# Reshaping a minibinder against a PIN domain protein

The target is a PIN domain-containing protein from the archaeal family Sulfolobaceae. Its binding site spans helices, strands and loops, combining a hydrophobic patch with a strand near the C-terminus.

Target sequence: MKKIIFDTAGFLAGLQNLFPQVYTTPLVLDEVKDLRSSNLLRLSMESGKIVVVMPSSSTLAQVTSTISRVKEKGLSQTDISVIALAYDLRPSIVFTDDLGVQNVLLHLGIEFNSVKLSFKLRNKKTAKYKCTACGRIFNTCYIECPYCGHKIVMIREK

The starting minibinder has 92 residues: NELFEVIPITLRSDEDVERMLELMRRGFEIVPLELEDGEYVALLGRPVDETGEYIDGEYDPEASREAVEAVVNLMDIAGLPVPRLMRVYLAQ

The two are predicted to dock like this:
């Protein structure tokens, strides 16, 4: 079973909720906290859904060398940490849309998947459900309104 | 805001998949996917107006195929069993 590795974008998209468990680095967590502190991240940490692992020093050096050899520019220390962790935890798969990260992963023989494509399948935590007759709002998708029995529709914010 | 009629389908068996594919042929799309107790639940949605009447939803076979492919990919990555009919559908 492959270990699923997230970069910052994966957490900002809320994709951890589509998997039983995901792995990441301390640098990714720092970026997510800096960009947006969220209850979803905290709850995922408390449940054991997110496992934070520091990549080894030797793998960090190896990844840095690979980046130089393939002439990738603009990769952050956070990007390097994600690639290195994926290498340490093989067999692994990285969720990323960063083309430079993807290129390095390809050279290392590590699989990756798109954050953007996976995001379309995620249920947003703010999804609400409304009775078409009485207008009551629910957080649960009932088959019919528990108060009046009429049709329930989902509300999605644009 | 957008409004959708939604029908939840837990993707457990080929019977569940057959029902999902039938809904897609009637203009439903996977609006979101949820992981619930180790099983994926697809919320099949079709746009409606304030009264609940359909306002769009012609069958889009390419979009439907892409959505099924994405779900199978997530199931494979998560190490969860993929109902055979999903793979058969994608092989066609």
């Amino acid at each position: 079973m492959k270990k699923i590795i997230f970069d910052t974008a994966g957490f900002l998209a809320g994709l951890q909720n589509l998997f039983p468990q995901v792995y990441t680095t301390p640098l990714v967590l720092d970026e997510v906290k800096d960009l947006r502190s969220s209850n979803l991240l905290r709850l995922s940490m408390e449940s054991g859904k997110i496992v934070v692992v520091m990549p080894s020093s030797s793998t960090l050096a190896q990844v840095t060398s690979t980046i130089s050899r393939v002439k990738e520019k603009g990769l952050s220390q956070t990007d390097i940490s994600v690639i290195a962790l994926a290498y340490d935890l093989r067999p692994s798969i990285v969720f990323t849309d960063d083309l430079g990260v993807q290129n390095v992963l390809l050279h290392l023989g590590i699989e990756f998947n798109s954050v953007k494509l996976s995001f379309k399948l995620r249920n947003k935590k703010t999804a609400k459900y409304k009775c078409t007759a009485c207008g009551r709002i629910f957080n649960t998708c009932y088959i019919e309104c528990p108060y009046c029995g009429h049709k329930i529709v989902m509300i999605r914010e644009k | 805001n957008e409004l959708f009629e939604v029908i939840p389908i837990t993707l457990r068996s080929d019977e569940d998949v057959e029902r999902m594919l039938e809904l897609m042929r009637r203009g439903f799309e996977i609006v979101p996917l949820e992981l619930e107790d180790g099983e994926y639940v697809a919320l099949l949605g079709r746009p409606v107006d304030e009264t609940g009447e359909y306002i769009d939803g012609e069958y889009d076979p390419e979009a439907s195929r892409e959505a099924v492919e994405a779900v199978v990919n997530l199931m494979d990555i998560a190490g969860l069993p993929v109902p055979r009919l999903m793979r058969v559908y994608l092989a066609q």

All structures and binding effects here are computed rather than measured, so they may be mistaken. Each step modifies the best design so far, called the template.

## 1. Leu74→Val

Leu74→Val, in the binder's second helix, is predicted to improve binding. Leucine rests against target Phe19 and Leu121, while valine keeps Phe19 and trades Leu121 for Leu18. The shorter hydrophobic side chain may let the helix settle more comfortably on this patch. Val74 joins the template.

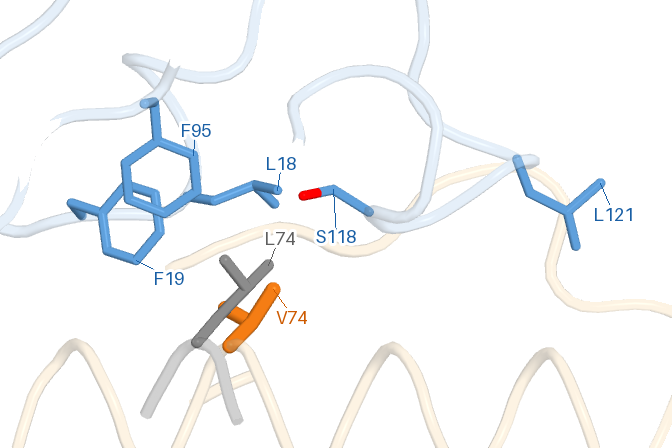
Leu74→Val, with the old side chain gray, the new one orange, and target residues including Leu18, Phe19 and Leu121 blue. Dashes in these pictures mark polar contacts in a single prediction; only those that persist from model to model count as bonds in the text.

## 2. Ile77→Asn

Further along that helix, Ile77→Asn brings a large predicted loss. Isoleucine nestles among target Ile4, Phe19, Ile93, Phe95 and Asn113, a mostly nonpolar group. The variant cannot be placed reliably on the target, plausibly because burying an amide here costs hydrogen bonds to water with little in return. Ile77 stays.

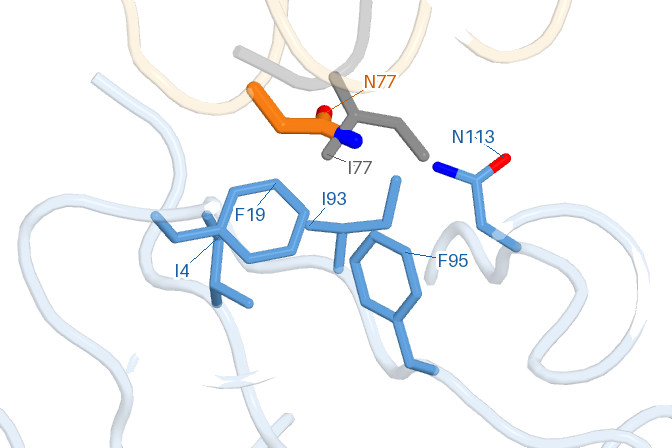
Ile77→Asn beside target Ile4, Phe19, Ile93, Phe95 and Asn113.

## 3. Leu35→Lys

With Leu35→Lys in the binder's second strand, predicted affinity is much lower. Leucine covers target Leu18, Phe19 and Pro20, and with lysine no convincing bound arrangement emerges. A charged tip probably suits this oily surface poorly, so the template keeps leucine.

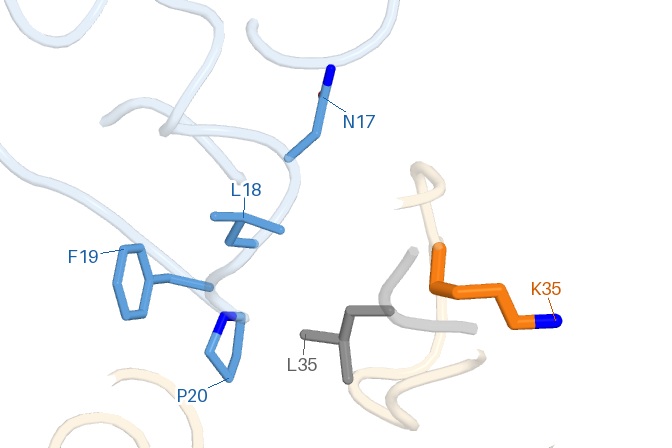
Leu35→Lys, overlaid on the template's pose, near target Asn17, Leu18, Phe19 and Pro20.

## 4. Tyr40→Arg

Tyr40→Arg, in the third strand, is predicted to impair binding severely. Tyrosine both leans on target Leu18 and hydrogen-bonds to its backbone. Arginine can donate hydrogen bonds too, but its flexible, charged side chain may not reproduce the ring's fit. The variant's position is too uncertain to tell, and Tyr40 remains.

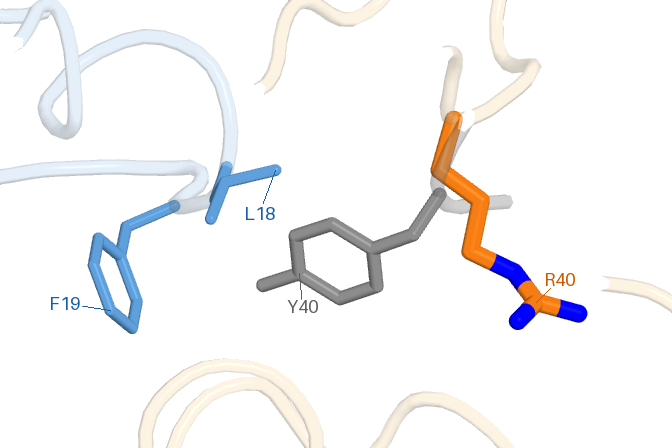
Tyr40→Arg next to target Leu18 and Phe19.

## 5. Ile77→Trp

The Ile77→Trp variant is predicted to bind far more weakly. Isoleucine's fit against target Ile4, Phe19, Ile93 and Phe95 gives way to a complex with no dependable geometry. Tryptophan is hydrophobic but much bulkier. Together with the asparagine result, this suggests that both size and nonpolar character matter here. Isoleucine is retained.

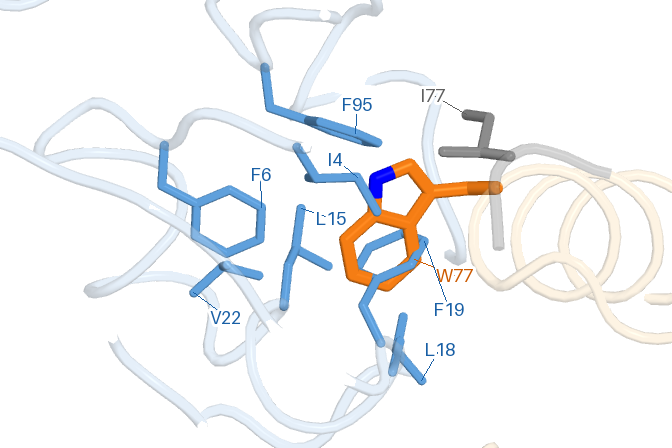
Ile77→Trp, superimposed on the template's pose, among target residues including Ile4, Leu18, Phe19 and Phe95.

## 6. Asn1→Gln

At the binder's N-terminus, Asn1→Gln leaves predicted affinity about the same. Both amides touch target Ile155 and Glu157, and glutamine adds a hydrogen bond to the latter. At a chain end, where water probably competes, that bond may be worth little. The replacement is not kept.

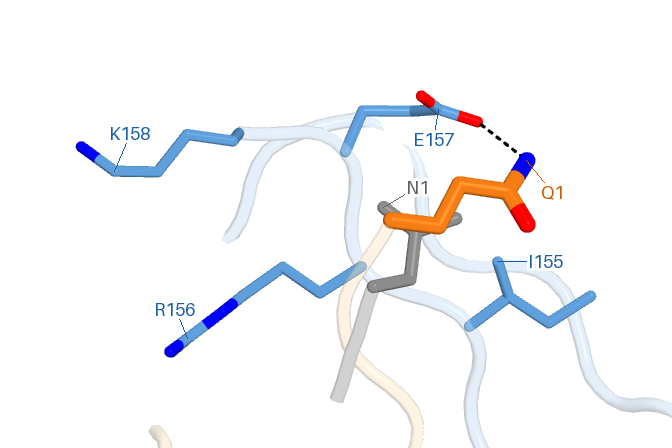
Asn1→Gln alongside target Ile155, Arg156, Glu157 and Lys158.

## 7. Leu3→Ser and Val6→Ser

Pairing Leu3→Ser with Val6→Ser in the first strand gives a predicted loss. Binder Leu3 lies against target Ile155, and Val6 against target Cys141 and Met154. Neither serine holds a lasting contact, and the backbone hydrogen bond from binder Glu2 to target Arg156 also disappears. Hydrophobic packing may therefore help keep the strands paired, though the two replacements cannot be judged separately. Both are dropped.

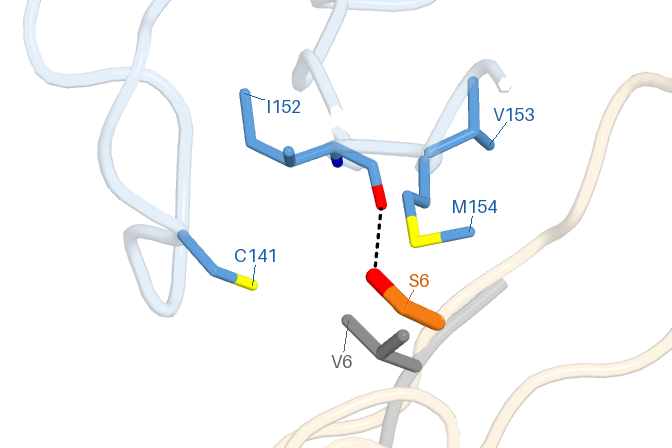
Val6→Ser facing target Cys141, Ile152, Val153 and Met154.

## 8. Ala78→Leu

Predicted affinity is far lower with Ala78→Leu in the second helix. Alanine's methyl group already meets target Phe19, so leucine may simply lack room. Crowding remains an inference, since the variant has no trustworthy placement. Ala78 stays.

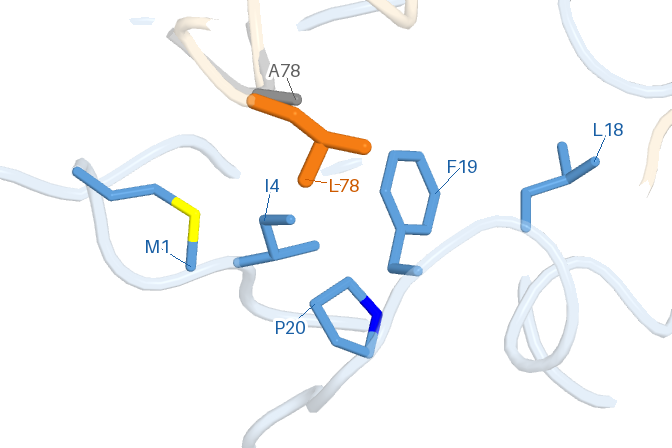
Ala78→Leu near target Met1, Ile4, Leu18, Phe19 and Pro20.

## 9. Pro32→Asn

Pro32→Asn, in the second strand, yields a predicted gain. Proline only grazes target Leu121 and Asn123, whereas asparagine hydrogen-bonds to target Arg122 and the backbone of Asn123. Nearby, binder Leu33 gains a backbone hydrogen bond to target Arg122, and binder Glu34 forms a salt bridge with the same arginine. The backbones of binder Leu35 and target Asn17 also pair. Removing proline's rigid ring may free the strand to align better. Asn32 is carried forward.

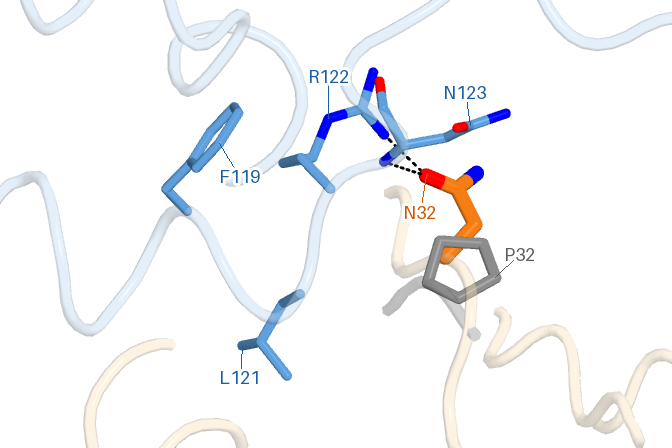
Pro32→Asn with target Phe119, Leu121, Arg122 and Asn123.

## 10. Gly52→Asp and Val74→Phe

Together, Gly52→Asp in a loop and Val74→Phe in the second helix are predicted to impair binding greatly. Aspartate exchanges glycine's backbone hydrogen bond to target Lys151 for a salt bridge. Phenylalanine keeps target Leu18 and Phe19 and adds Ser118 and Leu121. However, binder Val71 loses target Leu121, and binder Asn73 and Ile77 lose target Asn113.

The large ring may lever the helix away, which would fit valine's advantage over leucine, but losing glycine's flexibility could also contribute. The template is unchanged.

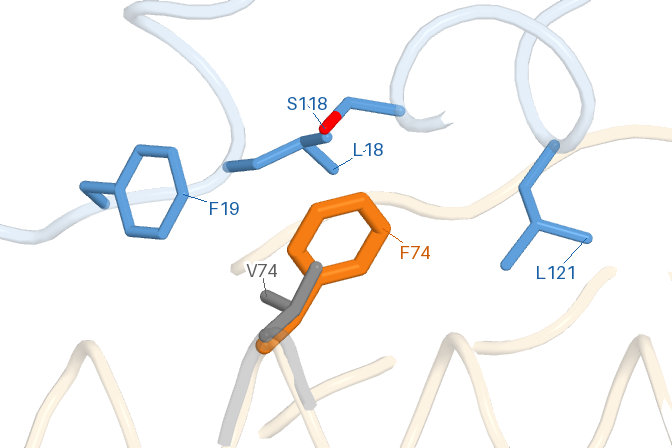
Val74→Phe amid target Leu18, Phe19, Ser118 and Leu121.

## 11. Glu2→Pro

Glu2→Pro, at the start of the first strand, makes little difference to predicted binding. The salt bridge to target Arg156 goes, but the backbone hydrogen bond to that residue and the contact with target Lys158 survive. The backbone may matter more here than the charge. The template keeps Glu2.

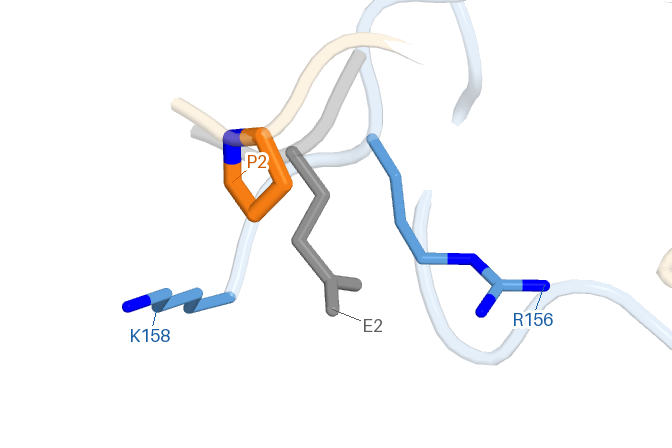
Glu2→Pro beside target Arg156 and Lys158.

## 12. Asn73→Asp

Predicted affinity holds roughly steady with Asn73→Asp in the second helix. The hydrogen bond to target Asn113 is lost, as are those from binder Asn32 to target Arg122 and Asn123. Meanwhile, binder Glu29 gains a salt bridge with target Arg122, and the backbone of binder Leu33 swaps target Leu121 for Asn123. These shifts may cancel out. Asn73 remains.

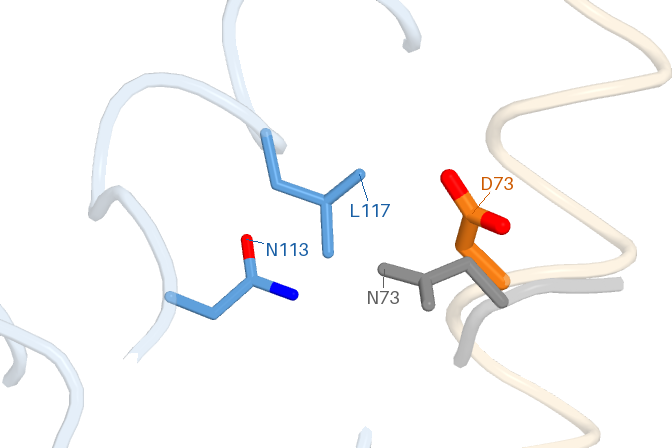
Asn73→Asp near target Asn113 and Leu117.

## 13. Val31→Tyr

In the second strand, Val31→Tyr is predicted to be about neutral. Tyrosine preserves valine's contact with target Met154 and reaches on to Lys124. But binder Asn32 and Leu33 lose hydrogen bonds to target Asn123 and Arg122, respectively, perhaps offsetting the extra packing. The replacement is set aside.

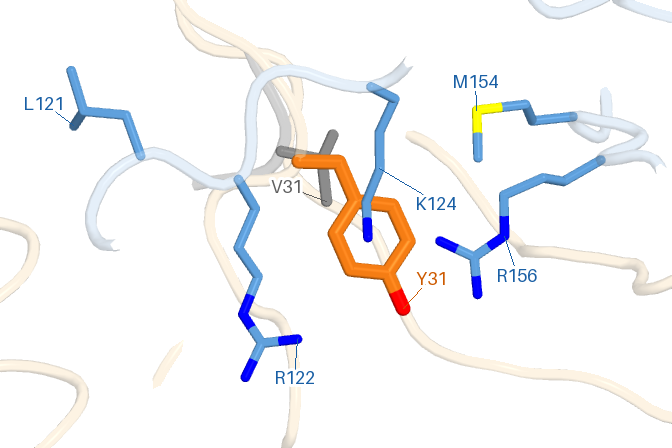
Val31→Tyr with target residues including Arg122, Lys124 and Met154.

## 14. Gly57→Asp and Ala70→Gln

With Gly57→Asp in a loop and Ala70→Gln in the second helix, the design is predicted to bind more tightly. Binder position 57 has no persistent target contact before or after. Alanine touches target Leu121, while glutamine lies along target Leu117 and Phe119 and hydrogen-bonds to both the backbone and side chain of Ser118.

The second strand changes partners too. It gives up hydrogen bonds to target Leu121, Arg122 and Asn123, while binder Ile30 and Leu33 meet target Phe119 and binder Asn32 bonds to target Lys120. Glutamine's reach and polar tip offer a plausible explanation, but neither replacement is tested alone. Both enter the template.

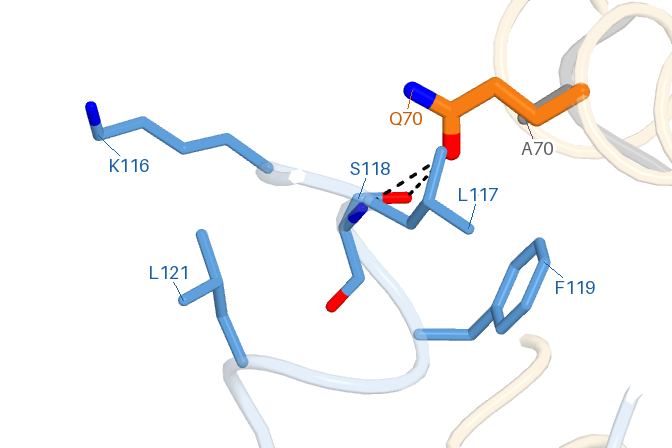
Ala70→Gln among target Lys116, Leu117, Ser118, Phe119 and Leu121.

## 15. Asn1→Ile and Leu3→Glu

Combining Asn1→Ile and Leu3→Glu at the binder's N-terminal end lowers predicted affinity. Position 1 moves from target Ile155 to Glu157. Glutamate still touches target Ile155 and adds a salt bridge to Lys130, but packing is lost between binder Glu2 and target Arg156, and between binder Tyr40 and target Leu18. As in step 7, a polar residue may serve position 3 less well, though a second replacement again clouds the cause. Neither is adopted.

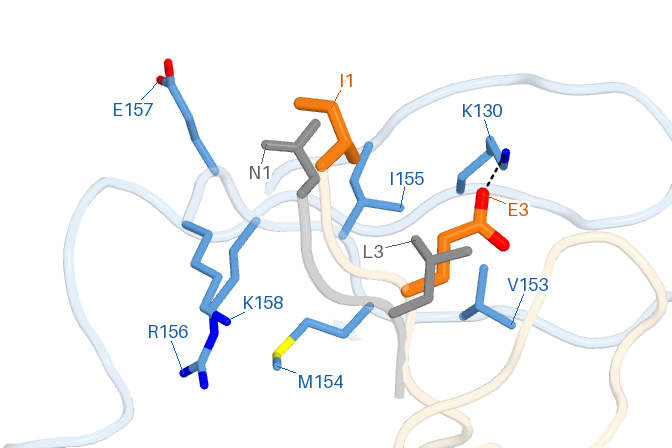
Asn1→Ile and Leu3→Glu near target residues including Lys130, Ile155, Arg156 and Glu157.

## What this target wants from a binder

The best design carries Pro32→Asn, Gly57→Asp, Ala70→Gln and Leu74→Val. Its predicted affinity is much higher than the starting design's, and its interface is modelled with confidence.

Final sequence: NELFEVIPITLRSDEDVERMLELMRRGFEIVNLELEDGEYVALLGRPVDETGEYIDDEYDPEASREAVEQVVNVMDIAGLPVPRLMRVYLAQ

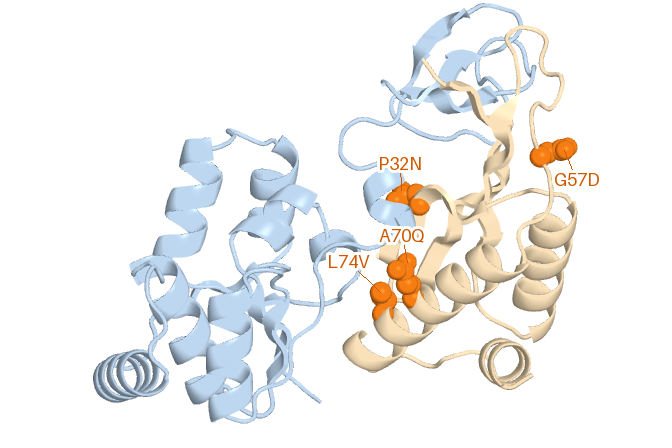
The final complex, with the target pale blue, the binder pale orange, and side chains that differ from the start as orange spheres.

The predictions favor a closely fitted hydrophobic surface around target Leu18 and Phe19. On the binder, that means leucine at 35, tyrosine at 40, compact valine at 74, isoleucine at 77 and small alanine at 78. They also favor pairing the binder's first strand with the backbone of target Met154 and Arg156, apparently supported by nonpolar side chains at binder positions 3 and 6.

Hydrogen-bonding amides appear to suit binder positions 32 and 70, which reach target Lys120 and Ser118 on either side of Phe119. The predictions argue against positive charge at binder positions 35 and 40, a polar residue at 77, and extra bulk at 77, 78 and probably 74. They also suggest that a new salt bridge is no bargain when existing packing is lost along the way.